# Design review: a minibinder against a Planococcaceae flavodoxin-like protein

The target is a flavodoxin-like domain-containing protein from Planococcaceae.

Target sequence: MIQVLILYTSSTGNTEEIAELLKKELDQNVFNITLEALEMGNIDSHHLLEYDGILFGTYTYDDGDLPFETDIFCDVLRTVNMTGKVVGVFGSGDTAYNQFCSAVDLMKVEFKQQHAETIQHTVKIDLYPDEEEDFQSIKKLATEFQQTALNAFTTKKVE

Starting binder: MSELEKIIEYAKSKGFFAVLRRGLNSGKPYGYVYNKNAAMTIQPKPYDGIKATNLTEEEKKDAIEIAKMLQELIKKQ

Modelled complex:
Amino acid sequence: MIQVLILYTSSTGNTEEIAELLKKELDQNVFNITLEALEMGNIDSHHLLEYDGILFGTYTYDDGDLPFETDIFCDVLRTVNMTGKVVGVFGSGDTAYNQFCSAVDLMKVEFKQQHAETIQHTVKIDLYPDEEEDFQSIKKLATEFQQTALNAFTTKKVE
Amino acid sequence: MSELEKIIEYAKSKGFFAVLRRGLNSGKPYGYVYNKNAAMTIQPKPYDGIKATNLTEEEKKDAIEIAKMLQELIKKQ
């Protein structure tokens, strides 16, 4: 089975709700899903590298900066080589602020700098997922992640 | 030893990590004081606060003291 970590930071539970919905959208007959909250940002790099794919969720500070948990996590991420890993990024924000979900974009860059294959579609949700567009965005990320992971980790016959 | 290094060593003696960062988007300074149970973020933003469960009053006092040291260092920058 393809090993997937859904790893998220959440302040008010909004990002956690997206993480739970993503878990539901993944085919659990194919993917072994581990869902973890990143409480203080400090995670063992060996634990992170045990997975084939990562769905990473973060909230965003008002000025568009990484929140505490995500900023500390980047210290760990910068020490590892993510070659051969598939990564999708998601998060929640508040459209009342000019820097809507900037941490999602920042983290996509951070994972790409460590050589992960990053999923083009990101989920950026105003507050919590409550609109049809939110659910369709979550489904799109799940679909693109699964297809990319299947292509990467299931051998097709080649000459 | 730099002033930041002295603060980090003092924090460690009290069971805390102390960190000074620049925001990747804004470039502004953030101070963090944290252990396994609690974190305090120091910034001019409205999100300053302690994420705390299970801190004793003495641990809280130590975290606030360390946070003030980081805040003074930020002001000198």

Every structure and effect described here is a prediction, and none rests on a binding measurement.

## Round 1: G23I

Binder G23, in the first strand, only grazes target D65. With isoleucine there, predicted binding is much weaker, and the starting design remains the parent, the best design so far and the base for the next swap. The variant has no reliable placement on the target. Possibly the site has no room for a side chain, or needs glycine's backbone freedom.

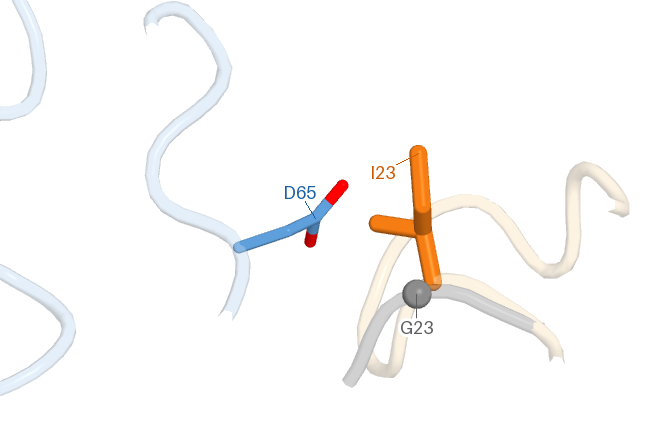
G23I laid onto the parent's pose near target D65, with the old residue gray, the new one orange and the target blue. Dashes in these pictures mark polar contacts in a single prediction; the text counts only contacts that most of the models share.

## Round 2: G23N + N25Q

This round changes the same glycine along with binder loop residue N25, which packs against target G64 and D65, hydrogen-bonds to the D63 backbone and makes a backbone hydrogen bond to D65. The pair is predicted to impair binding severely and is dropped. No dependable pose emerges, so the damage cannot be divided between the swaps.

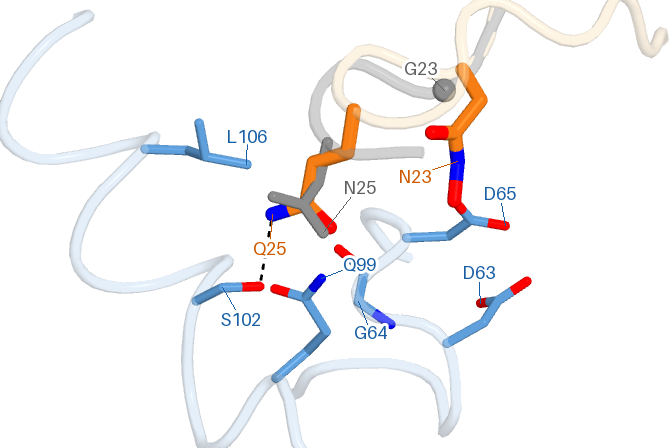
G23N + N25Q beside target D63, G64, D65 and L106.

## Round 3: S26E

Binder S26, in the same loop, holds target D65 through both backbone and side-chain hydrogen bonds. Glutamate makes predicted binding far weaker, and the parent stays. The binding pose becomes uncertain. A likely cause is that a small hydrogen-bond donor gives way to a longer, negative side chain next to an aspartate.

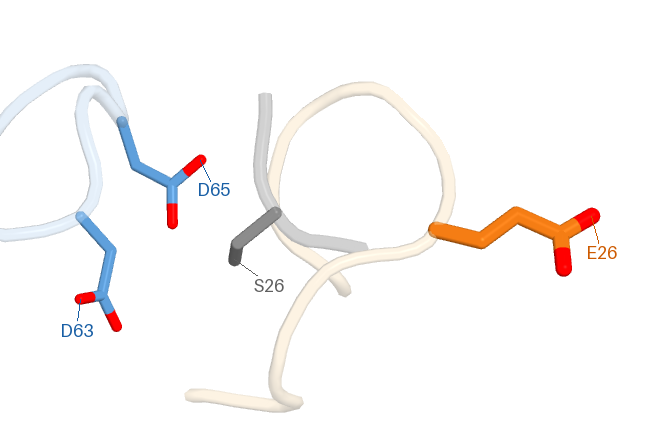
S26E laid onto the parent's pose, with target D63 and D65.

## Round 4: P46K

P46 sits in a binder loop and has no lasting contact with the target. The swap to lysine is predicted to improve binding greatly, and this variant becomes the parent.

K46 forms a salt bridge with target D62, part of an acidic loop that also carries D63 and D65. Elsewhere, binder L24 gains a backbone hydrogen bond to target D65, binder Y30 bonds to the backbone of target D62, and binder T41 settles against target Y61. The complementary charge probably helps seat the binder on this loop, though removing proline's backbone constraint may also contribute.

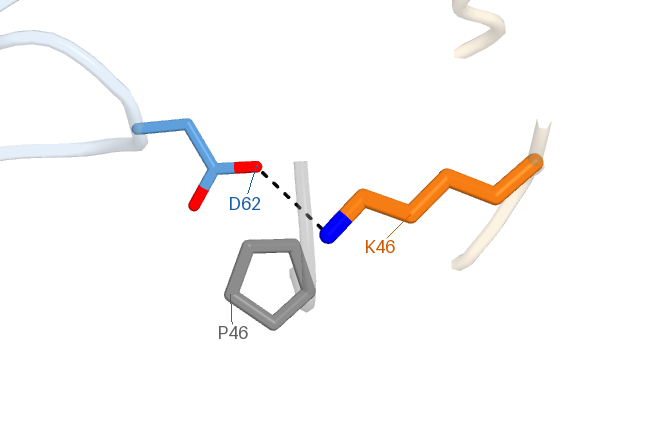
P46K and target D62, with the old binder laid onto the new pose.

## Round 5: G23Y + T41V

Binder G23 lies at the edge of target D65, while T41, in the binder's third strand, rests on target Y61. Predicted binding is much weaker with these swaps, and neither is kept. The complex cannot be modelled with confidence. Since G23I alone was also harmful, the bulky tyrosine is the likelier culprit, but the effect of T41V is unknown.

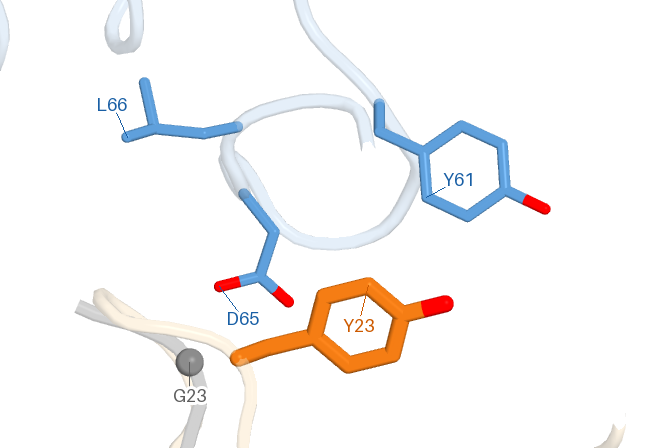
G23Y with target Y61, D65 and L66.

## Round 6: R21P + K51H

In the parent, first-strand R21 forms salt bridges with target D71 and D75, and loop residue K51 leans on target M40. Together the swaps are predicted to impair binding heavily, so the parent stands. No trustworthy pose is found. Proline removes a charge suited to the target's acidic helix and may distort the strand, although K51H could share the blame.

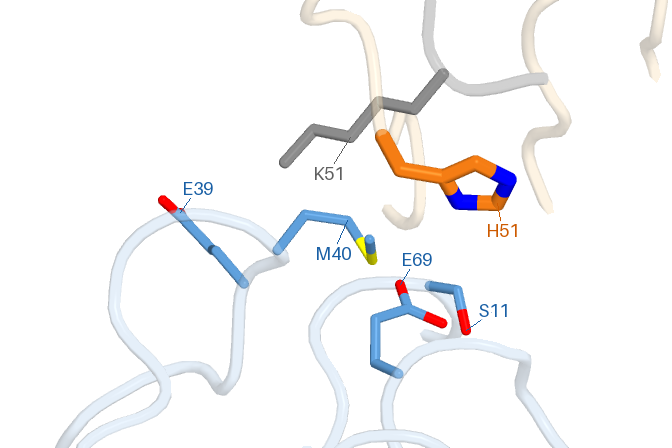
K51H with target S11, E39, M40 and E69.

## Round 7: A38Y

A38, in the binder's third strand, just brushes target M40. Tyrosine leaves predicted binding essentially unchanged and is not carried forward. The ring makes the same marginal contact, which suggests that this position has room for bulk but little use for it.

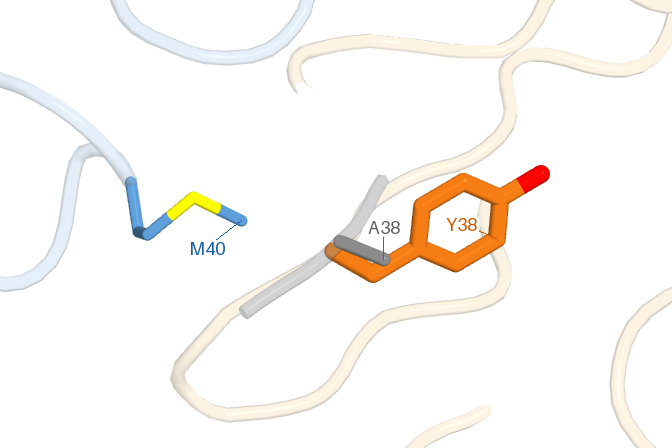
A38Y beside target M40.

## Round 8: G23K

Lysine replaces binder G23, which makes only glancing contact with target D65. The result is much weaker predicted binding, and the glycine stays. Again there is no reliable pose, even with a positive charge near the acidic loop. Isoleucine, asparagine, tyrosine and lysine variants all fare alike, pointing to a limit on space or backbone shape, though only isoleucine and lysine are tested alone.

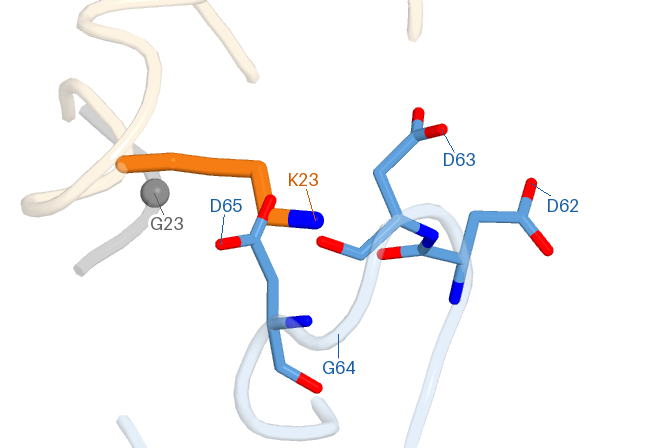
G23K laid onto the parent's pose, with target D62, D63, G64 and D65.

## Round 9: N25Q + K28H

Both binder residues engage target D63: N25 bonds to its backbone, and second-strand K28 packs against it and forms a salt bridge. Predicted binding is far weaker after the swaps, and the parent is retained.

Q25 keeps the backbone bond to target D65 and touches G64 and L106, but loses the D63 backbone bond. H28 offers target D63 a hydrogen bond in place of the salt bridge. Binder S26 and Y30 pick up contacts with D63, while Y30 lets go of the target D62 backbone and binder T41 and Q43 leave target Y61. The longer amide and the lost charge may both disturb the fit along this loop.

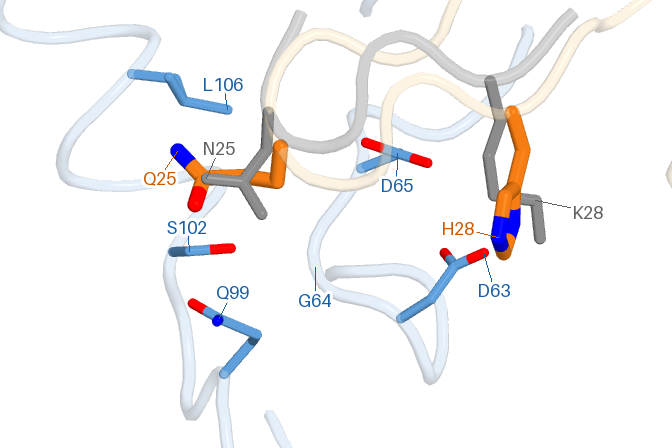
N25Q + K28H with target D63, G64, D65 and L106.

## Round 10: Q43T + E58Q

Binder loop residue Q43 hydrogen-bonds to target Y61 and D62, whereas E58, in the binder's second helix, makes no regular contact. This combination is predicted to impair binding and is set aside. Neither new residue engages the target. Threonine is probably too short to reach glutamine's partners, though an effect of E58Q cannot be excluded.

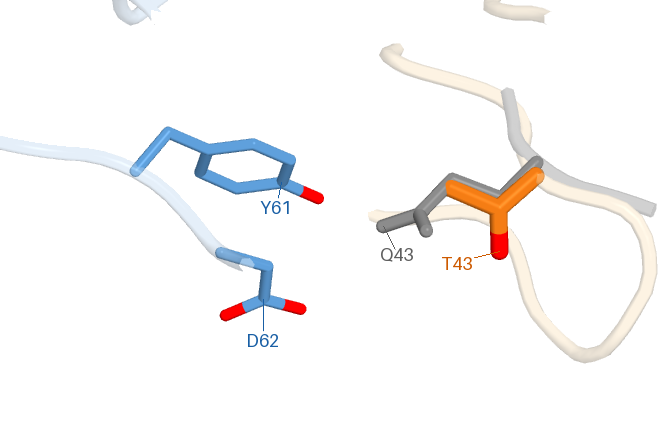
Q43T with target Y61 and D62.

## Round 11: K6E

K6 lies in the binder's first helix, with no consistent target partner. Reversing its charge makes little difference to predicted binding, and the parent is unchanged. E6 also makes no contact, and is presumably too far from the target's acidic residues to be repelled much.

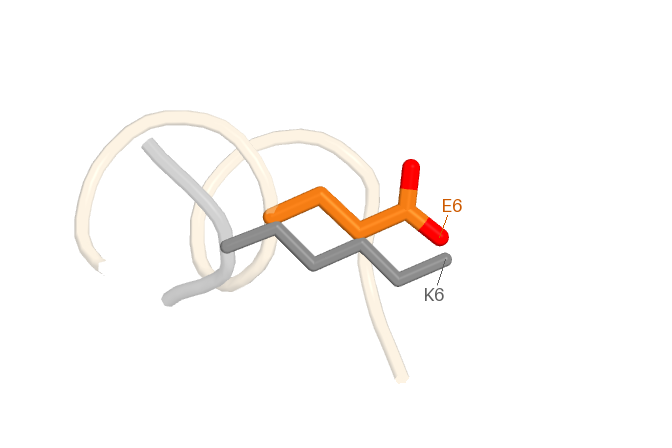
K6E, with no target residue near enough to draw.

## Round 12: N25I

Here N25, the binder's link to the backbone of target D63 and a neighbor of G64 and D65, is changed alone. Isoleucine is predicted to impair binding sharply and is discarded.

I25 keeps the backbone bond to target D65 and extends its packing to Q99 and L106, but its side chain cannot bond to D63. Binder L24, Y30 and T41 also lose their contacts with target L66, the D62 backbone and Y61, respectively. As with N25Q, new packing does not appear to make up for asparagine's well-placed hydrogen bond.

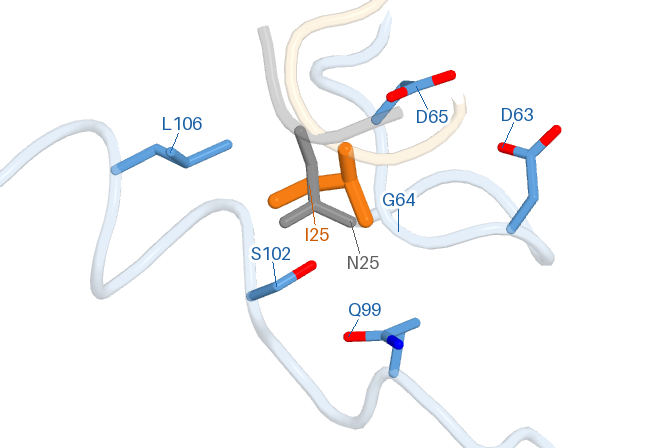
N25I among target D63, G64, D65, Q99 and L106.

## Round 13: Y34I + K36L

Y34, in the binder's second strand, lies against target F68 and I72, and binder loop residue K36 skims target M40. The variant has weaker predicted binding and is not adopted. I34 still reaches F68 but misses I72, while L36 remains marginal at M40. The aromatic ring likely covers this hydrophobic patch better, although the swaps are not tested separately.

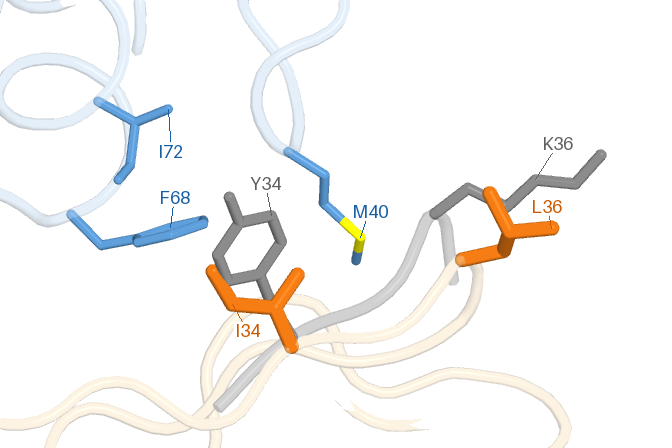
Y34I + K36L with target M40, F68 and I72.

## Round 14: F17N + Y47I

Neither first-strand F17 nor loop residue Y47 of the current parent holds a steady contact with the target. With both replaced, predicted binding is stronger, and the variant becomes the parent.

The new residues do not engage the target either. The only addition is a close approach of binder D48 to target D62, a like-charge pairing that would normally be unfavorable. The contacts do not explain the gain, and neither swap can be credited alone.

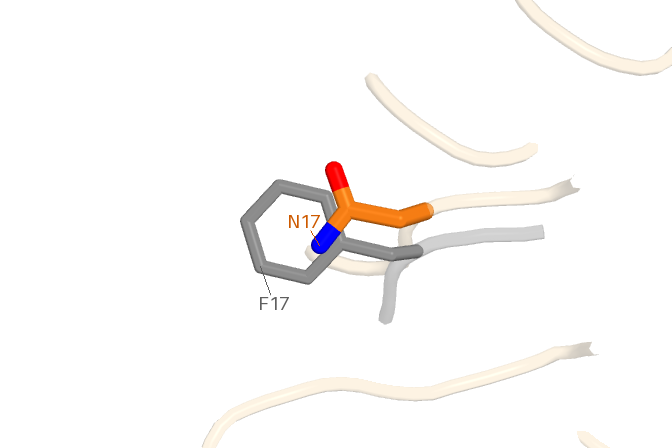
F17N, with no target residue close enough to show.

## Round 15: L24F + K51M

Binder loop residue L24 nestles against target L66 and L106 and makes a backbone hydrogen bond to D65, while binder K51 touches target M40. These swaps weaken predicted binding, so the parent stays.

F24 keeps target L66 and spreads toward D71, C74, R78 and E110, giving up L106 and the D65 bond. M51 has no stable partner, and binder I50 comes off target F68. The ring may be too large for leucine's niche, but the losses around position 51 could matter too.

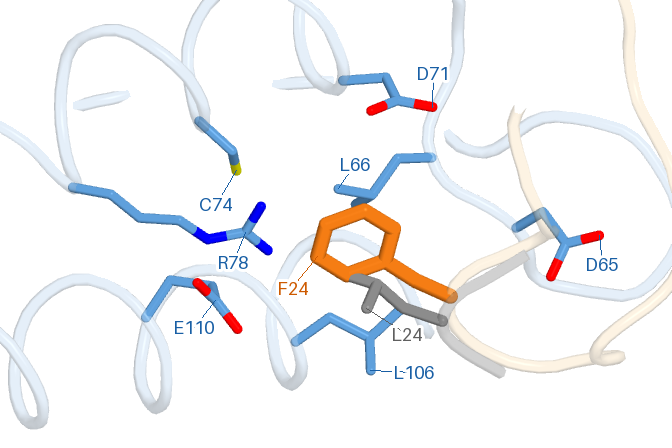
L24F among target D65, L66, D71, C74, R78, L106 and E110.

## Round 16: L24K + I50L

Binder L24, with its contacts to target D65, L66 and L106, now changes along with loop residue I50, which rests against target F68 and E69. Predicted binding is much weaker, and both swaps are dropped.

K24 retains the D65 bond and L106 contact and gains a salt bridge with target E110, but it loses L66 and sits near the target's positive R78. L50 falls out of steady contact. Lost hydrophobic packing at both sites, together with repulsion, probably outweighs the new salt bridge.

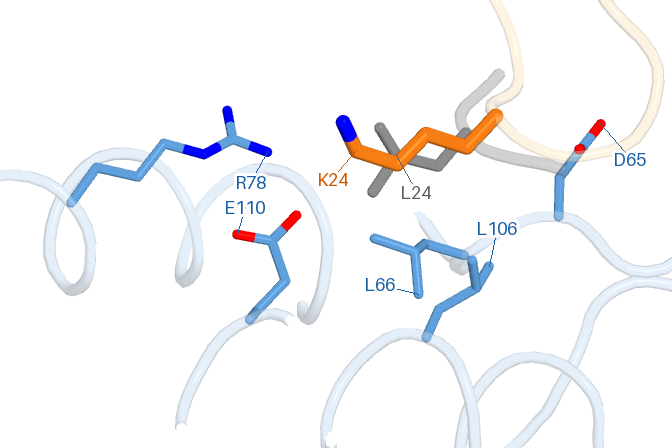
L24K with target D65, L66, R78, L106 and E110.

## Round 17: Y30L + L55I

Y30, in the binder's second strand, packs against target Y61 and D65 and hydrogen-bonds to D65 and the D62 backbone. Binder loop residue L55 has no persistent contact. The pair is predicted to improve binding and is carried forward.

L30 keeps only the Y61 packing, and I55 does not engage the target. Binder L24 gains contact with target E110 and binder D48 with target Y61, while binder I50 leaves target F68. A smaller residue at position 30 may let its neighbors settle closer, but the contacts explain the gain only partly, and L55I may contribute.

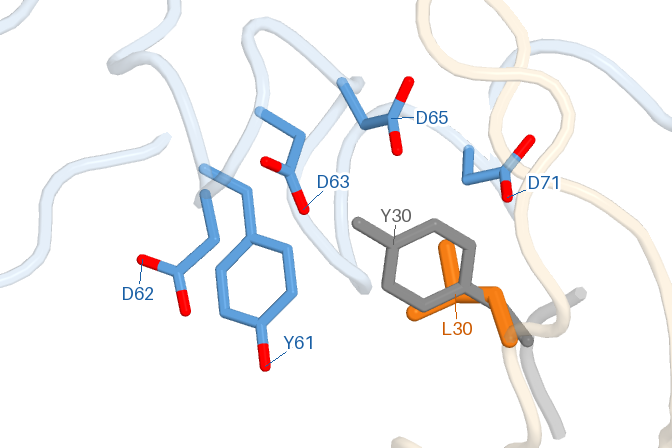
Y30L with target Y61, D62, D63, D65 and D71.

## The final design: F17N + Y30L + P46K + Y47I + L55I

The best design overall combines the swaps of rounds 4, 14 and 17, and its predicted binding is far stronger than that of the starting binder.

Final binder: MSELEKIIEYAKSKGFNAVLRRGLNSGKPLGYVYNKNAAMTIQPKKIDGIKATNITEEEKKDAIEIAKMLQELIKKQ

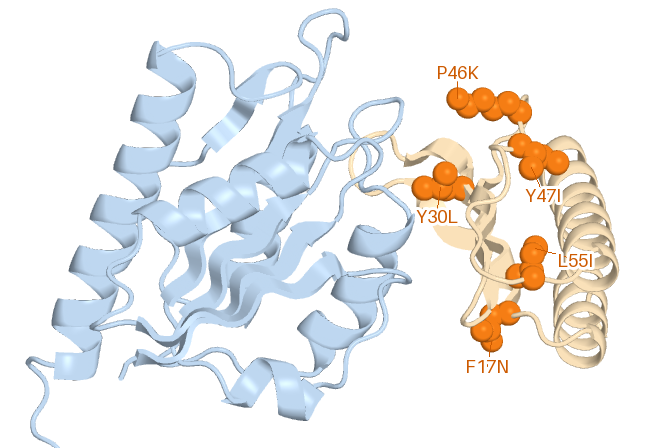
The final complex, with the target pale blue, the binder pale orange and side chains that differ from the start as orange spheres.

## What this target wants from a binder

The final interface is modelled with confidence. Along the target's acidic Y61–D65 loop, the predictions favor positive charges and well-placed hydrogen bonds. Binder K28 and K46 pair with target D63 and D62, respectively, and P46K is the one gain traced to a single swap. The binder's short polar N25 and S26 bond to this loop, and its longer Q43 reaches target Y61 and D62. Binder L30, T41 and D48 pack around Y61, and a tyrosine's hydrogen bonds at position 30 appear dispensable.

On the neighboring helices, the predictions favor aromatic binder residues Y32 and Y34 over target F68 and I72, with binder A39 alongside. Binder R21 pairs with target D71 and D75, and binder K51 with target E69. A medium aliphatic side chain, binder L24, suits the niche at target L66 and L106. Much of this rests on paired swaps or on modelled contacts alone.

The predictions disfavor adding a side chain at binder G23, putting an acid at S26, or giving up N25's bond to the target backbone. Less certainly, they disfavor a ring or charge at L24, proline at R21, and shorter residues at K28, Y34 and Q43.